Q: What stands out at this site on the target is an aspartate on a strand, with small and greasy side chains for neighbours and histidines close by. What is the protein, and what is the binder?

A: The target is a farnesoic acid O-methyltransferase-like protein from Diptera, and the stretch used may be one domain of it. The binder is a nanobody, which reaches its target mainly through three loops, CDR1 to CDR3. Structures and binding effects here are all inferred by computation; none is an experimental observation.

Q: Here are both chains, each numbered straight through from its first residue.
Target: MATAWISASVHGPYPPHMVPGGHDSDGTQIFVGRAHYAGDLLPAKVLPDKNAAYVAYGGQETLVEQVEVLVQRQLVWDTAVAGQVPLGAIVGGHTSDGEPLYIGRAHHEGSQTVGKVQCSHNCIYIPYGGAEVPVHTYEVLCER
Starting binder: EVQLVESGGGLVQAGGSLRLSCVASGIDIRRSVLAWYRQPPGNERDWVATIFRGIEVEADSVKGRFTVSRDNAKNTLYLQMNSLEPEDTATYYCWDNYSDIWGQGTLVTVSS
The aspartate is Asp78 of the target. How does the starting binder sit against it?

A: That is unclear. The modelling does not settle on a trustworthy pose for the starting design, so its contacts cannot be read. It serves as the first lead all the same.

Q: Take two changes in the binder's CDR3 together, Y98S and D100Q. One removes an aromatic ring, the other a negative charge. How does the design fare?

A: Predicted binding is reduced, and the starting design remains the current lead. Neither version has a reliable pose, so no contact explains the drop, and the two changes cannot be told apart.

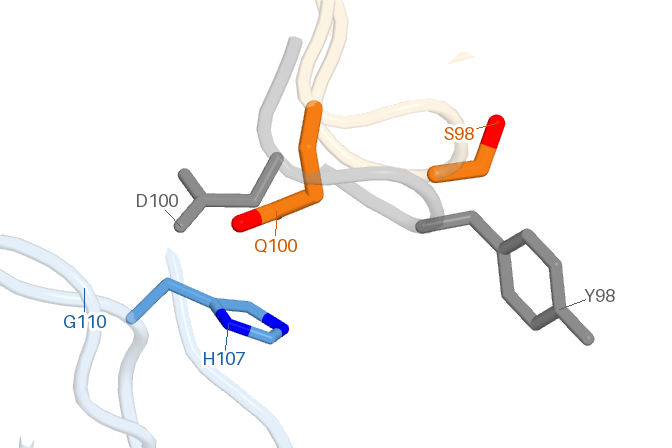
Close-up of Y98S and D100Q in the binder, old side chains gray and new ones orange, with target residues His107 and Gly110 in blue. These views use one predicted model apiece and draw its polar contacts as dashes; the text counts only contacts that most of the models share.

Q: Next, two changes in CDR2, T50I and V57I. Both put a larger aliphatic side chain in the binder. What happens?

A: The design underperforms the current lead in silico, so neither change is kept. Again there is no dependable pose before or after. Isoleucine at 50 does lack threonine's hydroxyl, but nothing here shows whether that matters.

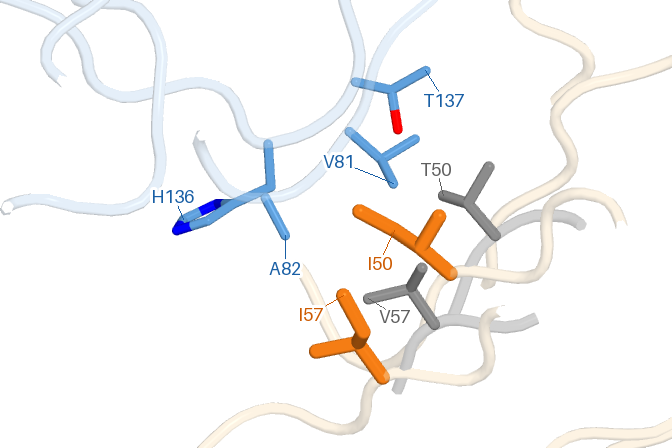
Close-up of T50I and V57I in the binder, near target residues Val81, Ala82, His136 and Thr137.

Q: Back in CDR3, N97I swaps a polar side chain for a greasy one, and D100N removes a charge while nearly keeping the size. Together, what do they do?

A: They make the design inferior by the score, and the lead stays as it was. The pose is unresolved on both sides of the comparison, so the contacts offer no reason and the blame cannot be divided.

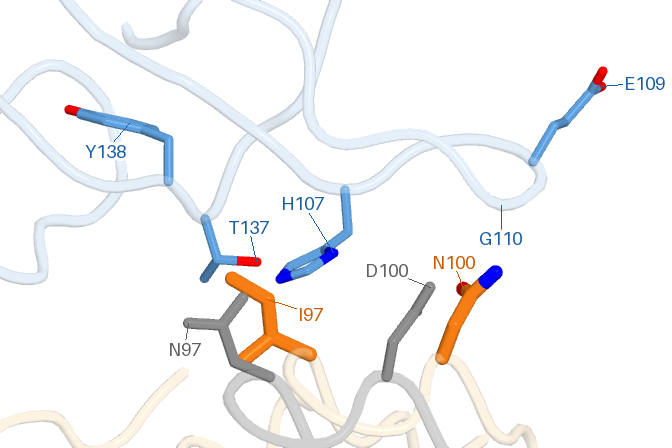
Close-up of N97I and D100N in the binder, near target residues His107, Gly110, Thr137 and Tyr138.

Q: Now a single change in CDR2: F52I, a flat aromatic ring traded for a smaller, branched aliphatic side chain.

A: Predicted binding is greatly improved, and F52I is carried forward in the new lead. The phenylalanine had no trustworthy placement, whereas Ile52 of the binder is modelled against Thr79 and Ala80 of the target. A likely reason is size: those target side chains are small, and a compact greasy group may suit them better than a bulky ring.

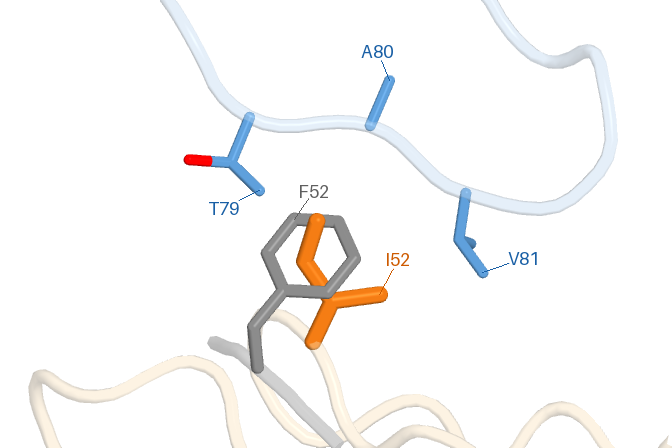
Close-up of F52I in the binder, near target residues Thr79, Ala80 and Val81.

Q: From that lead, V33A trims a side chain in CDR1 while N97H puts an imidazole ring in CDR3. What is the result?

A: This design far outperforms the previous lead in silico, and both changes are carried forward. The binder's Val33 rests against the target's Thr79, and Ala33 only grazes it. Position 97 keeps its backbone hydrogen bond to the target's His107 and its contact with Thr137. His97 adds contacts with Tyr138 and Glu139, including a hydrogen bond to Glu139. The larger polar side chain may help by reaching more of the target, but the two changes arrive together, so neither can claim the gain.

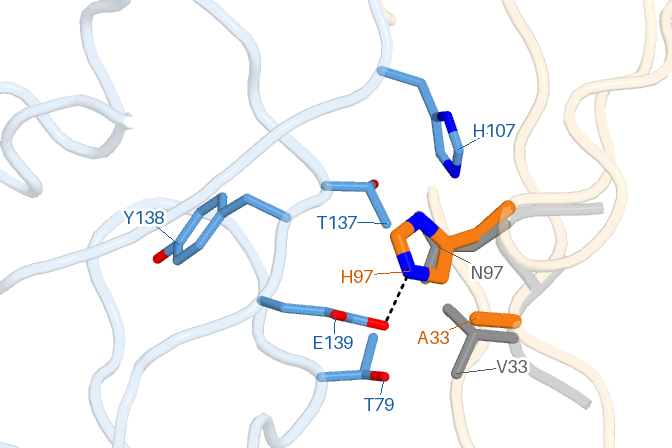
Close-up of V33A and N97H in the binder, near target residues Thr79, His107, Thr137 and Glu139.

Q: Three CDR2 changes come next: T50W, I52F and R53N. How does that design compare?

A: It is far inferior by the score, and the lead is unchanged. In the lead, the binder's Thr50 touches Val81 and Thr137 of the target and hydrogen-bonds to Thr137. Ile52 lies against Thr79, Ala80 and Val81, and Arg53 forms a salt bridge with Asp78. With all three replaced, the model no longer gives a credible pose. Asparagine carries no charge to pair with Asp78, which may be part of the cost, though the trio cannot be separated.

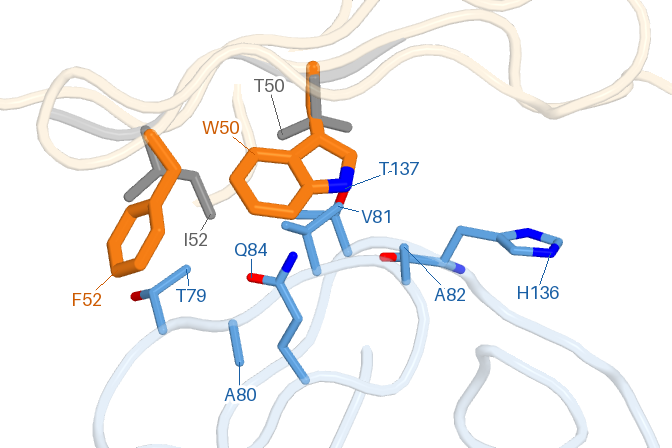
Close-up of T50W and I52F in the binder, laid onto the earlier design's pose, near target residues Thr79, Ala80, Val81 and Thr137.

Q: What about D100L alone, an acidic side chain in CDR3 replaced by a greasy one of similar size?

A: Predicted binding is greatly reduced, and Asp100 stays in the lead. There it sits against the target's His107; with leucine, the confident pose is gone. The loss of negative charge beside a histidine, which can carry a positive one, is a plausible reason.

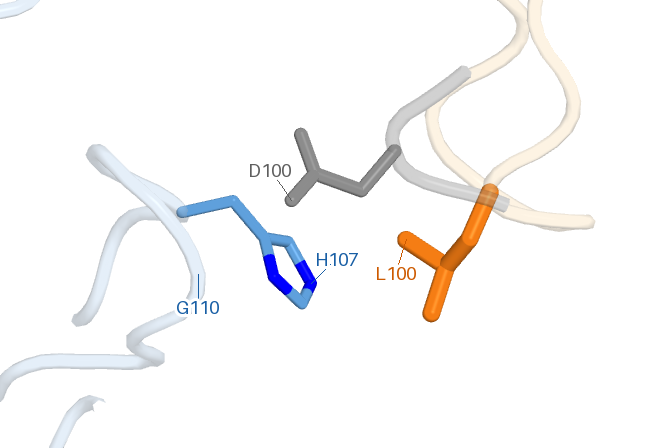
Close-up of D100L in the binder, near target residues His107 and Gly110.

Q: T50V keeps roughly the same shape but drops a hydroxyl, and Y98N replaces an aromatic ring with a small amide. Together?

A: The design underperforms in silico by a wide margin, so the lead is kept. Thr50 of the binder loses its modelled contacts with Val81 and Thr137, including the hydrogen bond to Thr137, and Tyr98 loses a hydrogen bond to the target's Thr79. No reliable pose replaces them. Valine cannot make a side-chain hydrogen bond, which may matter at position 50, but this pair does not isolate it.

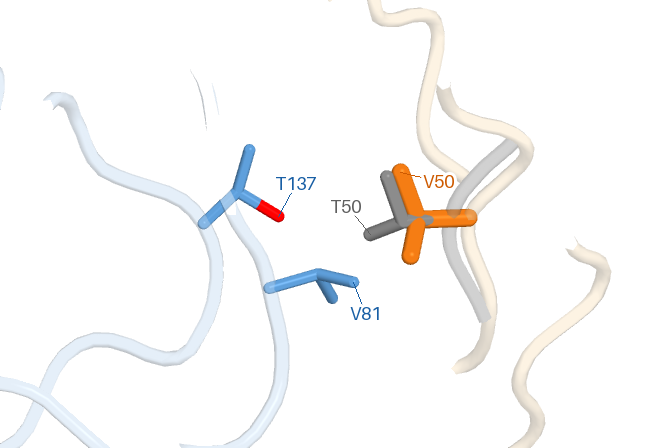
Close-up of T50V in the binder, near target residues Val81 and Thr137.

Q: And R53Y alone, a positive charge in CDR2 exchanged for a neutral aromatic ring?

A: Predicted binding is greatly reduced, and Arg53 remains. The salt bridge to the target's Asp78 disappears, Tyr53 finds no lasting contact of its own, and the neighbouring Ile52 of the binder loses its contact with Thr79. The natural inference is that this spot favors a positive charge facing the aspartate; a ring does not make up for it.

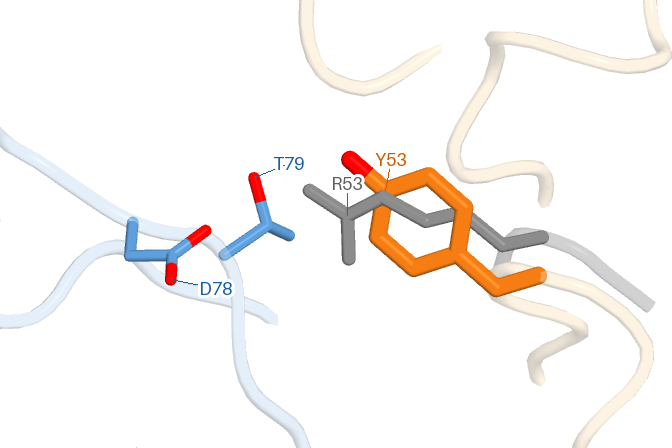
Close-up of R53Y in the binder, near target residues Asp78 and Thr79.

Q: Another trio: T50N and R53H in CDR2, with H97Y in CDR3. Each new side chain is still able to hydrogen-bond. Is that enough?

A: No, the design is far inferior by the score, and the lead stands. At stake are Thr50's contacts with Val81 and Thr137, Arg53's salt bridge with Asp78, and His97's contacts around His107, Thr137, Tyr138 and Glu139. None survives in a confident pose. Histidine is often uncharged, so it may be a poor stand-in for arginine, but three changes at once leave the cause open.

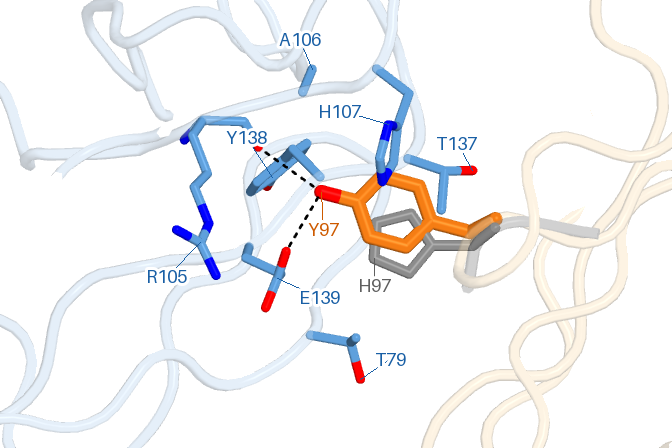
Close-up of H97Y in the binder, near target residues His107, Thr137, Tyr138 and Glu139.

Q: Now G54E in CDR2 with H97N and S99Y in CDR3. This returns position 97 to its original asparagine and adds a charge and a ring elsewhere.

A: Predicted binding is improved, and all three changes are carried forward. Asn97 of the binder keeps the backbone hydrogen bond to the target's His107 and a hydrogen bond to Glu139, but gives up the broader packing of His97. Glu54 and Tyr99 make no steady contact with the target, just like the residues they replace. Elsewhere, Ala33 settles against Thr79, while Tyr98 loses its hydrogen bond to that same residue. These mixed shifts do not account for the gain, and no single change earns the credit.

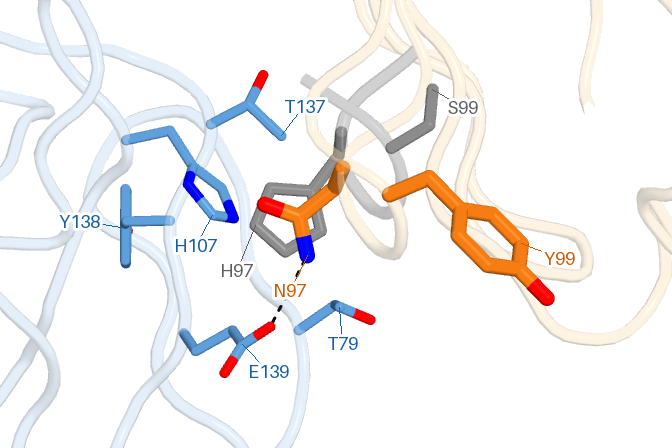
Close-up of H97N and S99Y in the binder, near target residues Thr79, His107, Thr137 and Glu139.

Q: From this lead, V57Y puts a large ring in CDR2 and D100N neutralizes the acid in CDR3. The outcome?

A: The design far underperforms the current lead in silico, and neither change is kept. The binder's Val57 had been resting on the target's Val81, and Asp100 on His107; afterwards, no pose can be trusted. Asparagine is close to aspartate in size but uncharged, so missing charge is again a possible reason, with the bulk of Tyr57 as an unseparated second suspect.

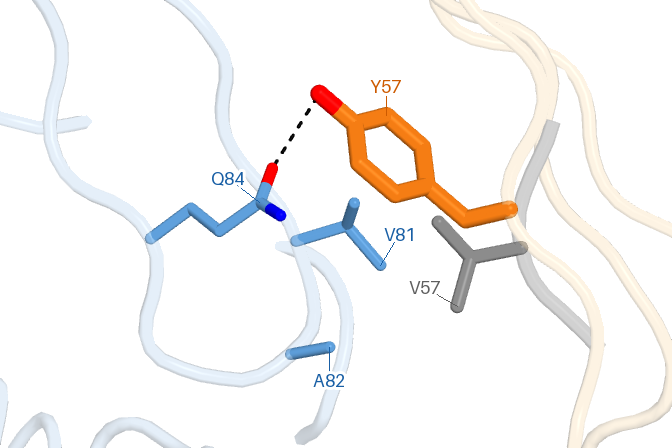
Close-up of V57Y in the binder, near target residues Val81, Ala82 and Gln84.

Q: D100S stands alone: a small, polar, neutral side chain in place of the acid.

A: By the score it is far inferior, and Asp100 stays. Its contact with the target's His107 is no longer confidently modelled. Serine is polar, so polarity by itself seems insufficient here; the acid's charge may be what counts.

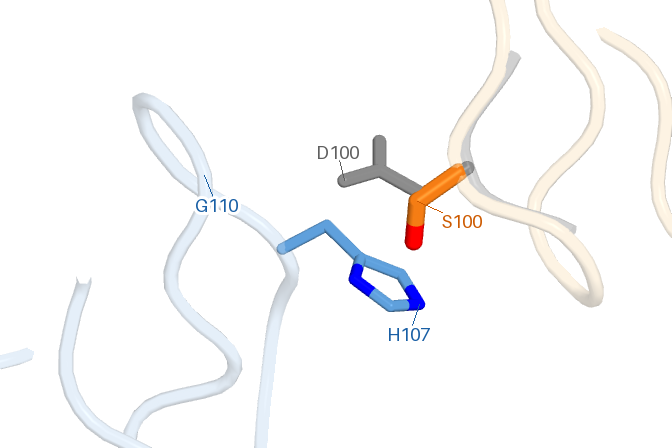
Close-up of D100S in the binder, laid onto the earlier design's pose, near target residues His107 and Gly110.

Q: Three more together: A35G in CDR1, with R53T and I55T in CDR2. All make the side chain smaller.

A: Predicted binding is greatly reduced, and the lead is unchanged. Arg53 again gives up its salt bridge to the target's Asp78, and Thr53 gains nothing steady in return. The other losses are minor: Ala35's faint touch on Thr137 vanishes, and position 55 keeps a slight brush with Gln84 but not with Val81. The missing positive charge is the likeliest reason, though the design does not isolate it.

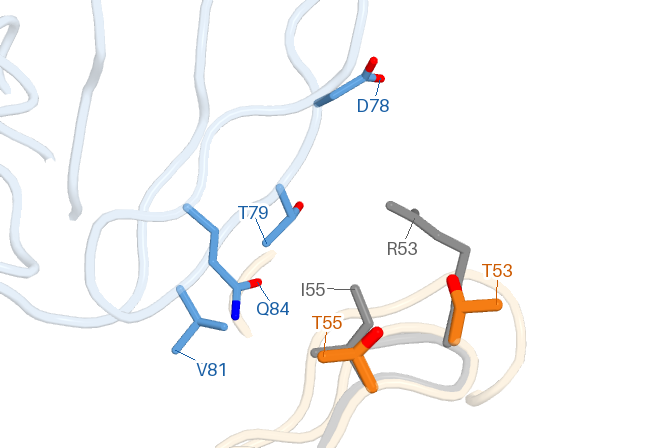
Close-up of R53T and I55T in the binder, near target residues Asp78, Thr79, Val81 and Gln84.

Q: And T50N by itself, a somewhat larger polar side chain in CDR2?

A: It far underperforms in silico, so Thr50 is retained. The threonine's contacts with the target's Val81 and Thr137, hydrogen bond included, are no longer found in a dependable pose. Asparagine can hydrogen-bond too, so the spot may need threonine's compact size as well as its polarity.

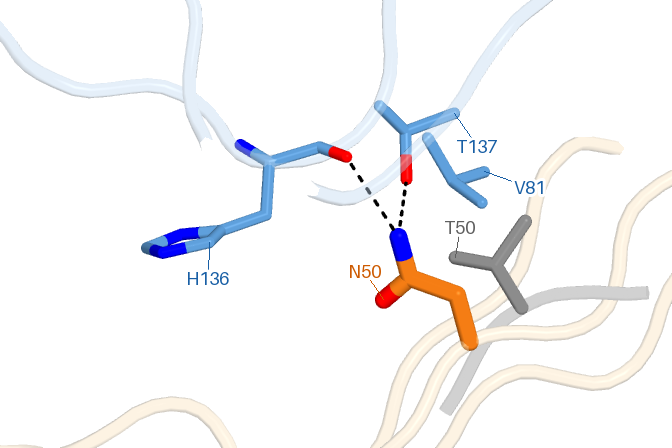
Close-up of T50N in the binder, near target residues Val81, His136 and Thr137.

Q: Which design is best overall?

A: The one that brought in G54E, H97N and S99Y on top of F52I and V33A. It is far superior to the starting design by the score, and its predicted interface is confident.
Best binder: EVQLVESGGGLVQAGGSLRLSCVASGIDIRRSALAWYRQPPGNERDWVATIIREIEVEADSVKGRFTVSRDNAKNTLYLQMNSLEPEDTATYYCWDNYYDIWGQGTLVTVSS

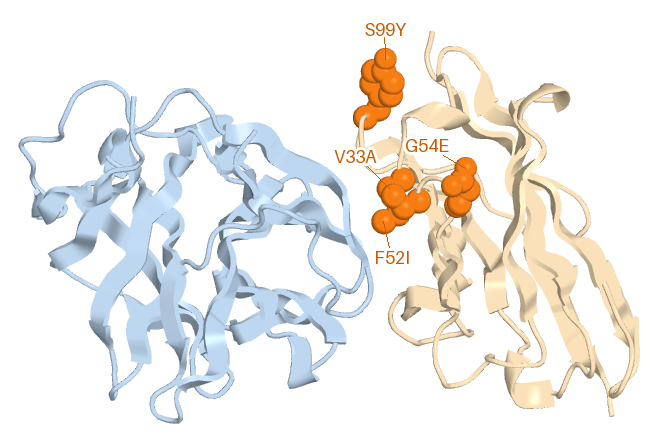
The whole final complex, target pale blue and binder pale orange, with side chains that differ from the start shown as orange spheres.

Q: What, then, does this target want from a binder?

A: The predictions favor a positive charge at binder position 53, where Arg53 pairs with the target's Asp78. Tyrosine fails there alone, and asparagine, histidine and threonine fail in company. They favor an acid at 100, beside His107: leucine and serine each fail alone, and designs with glutamine or asparagine also do worse.

Between these, CDR2 meets a surface of small and greasy residues. Position 52 favors compact, aliphatic isoleucine over phenylalanine, against Thr79, Ala80 and Val81. Position 50 favors threonine, small and able to hydrogen-bond to Thr137. Asparagine fails there alone, while isoleucine, valine and tryptophan appear only in weaker combinations. Val57 sits well on Val81, but its replacements were never tried alone.

At 97, asparagine and histidine both allow the hydrogen bonds to His107 and Glu139, so a polar side chain looks suitable; isoleucine and tyrosine appear only in weaker combinations. Two untested tryptophans complete the interface, Trp47 against Val81 and His136, and Trp95 against His107 and Thr137, and keeping them is the cautious choice.

What to avoid, on these predictions, is neutralizing 53 or 100, or putting bulk at 52. The benefits of Ala33, Glu54 and Tyr99 remain unresolved, because each arrived with other changes.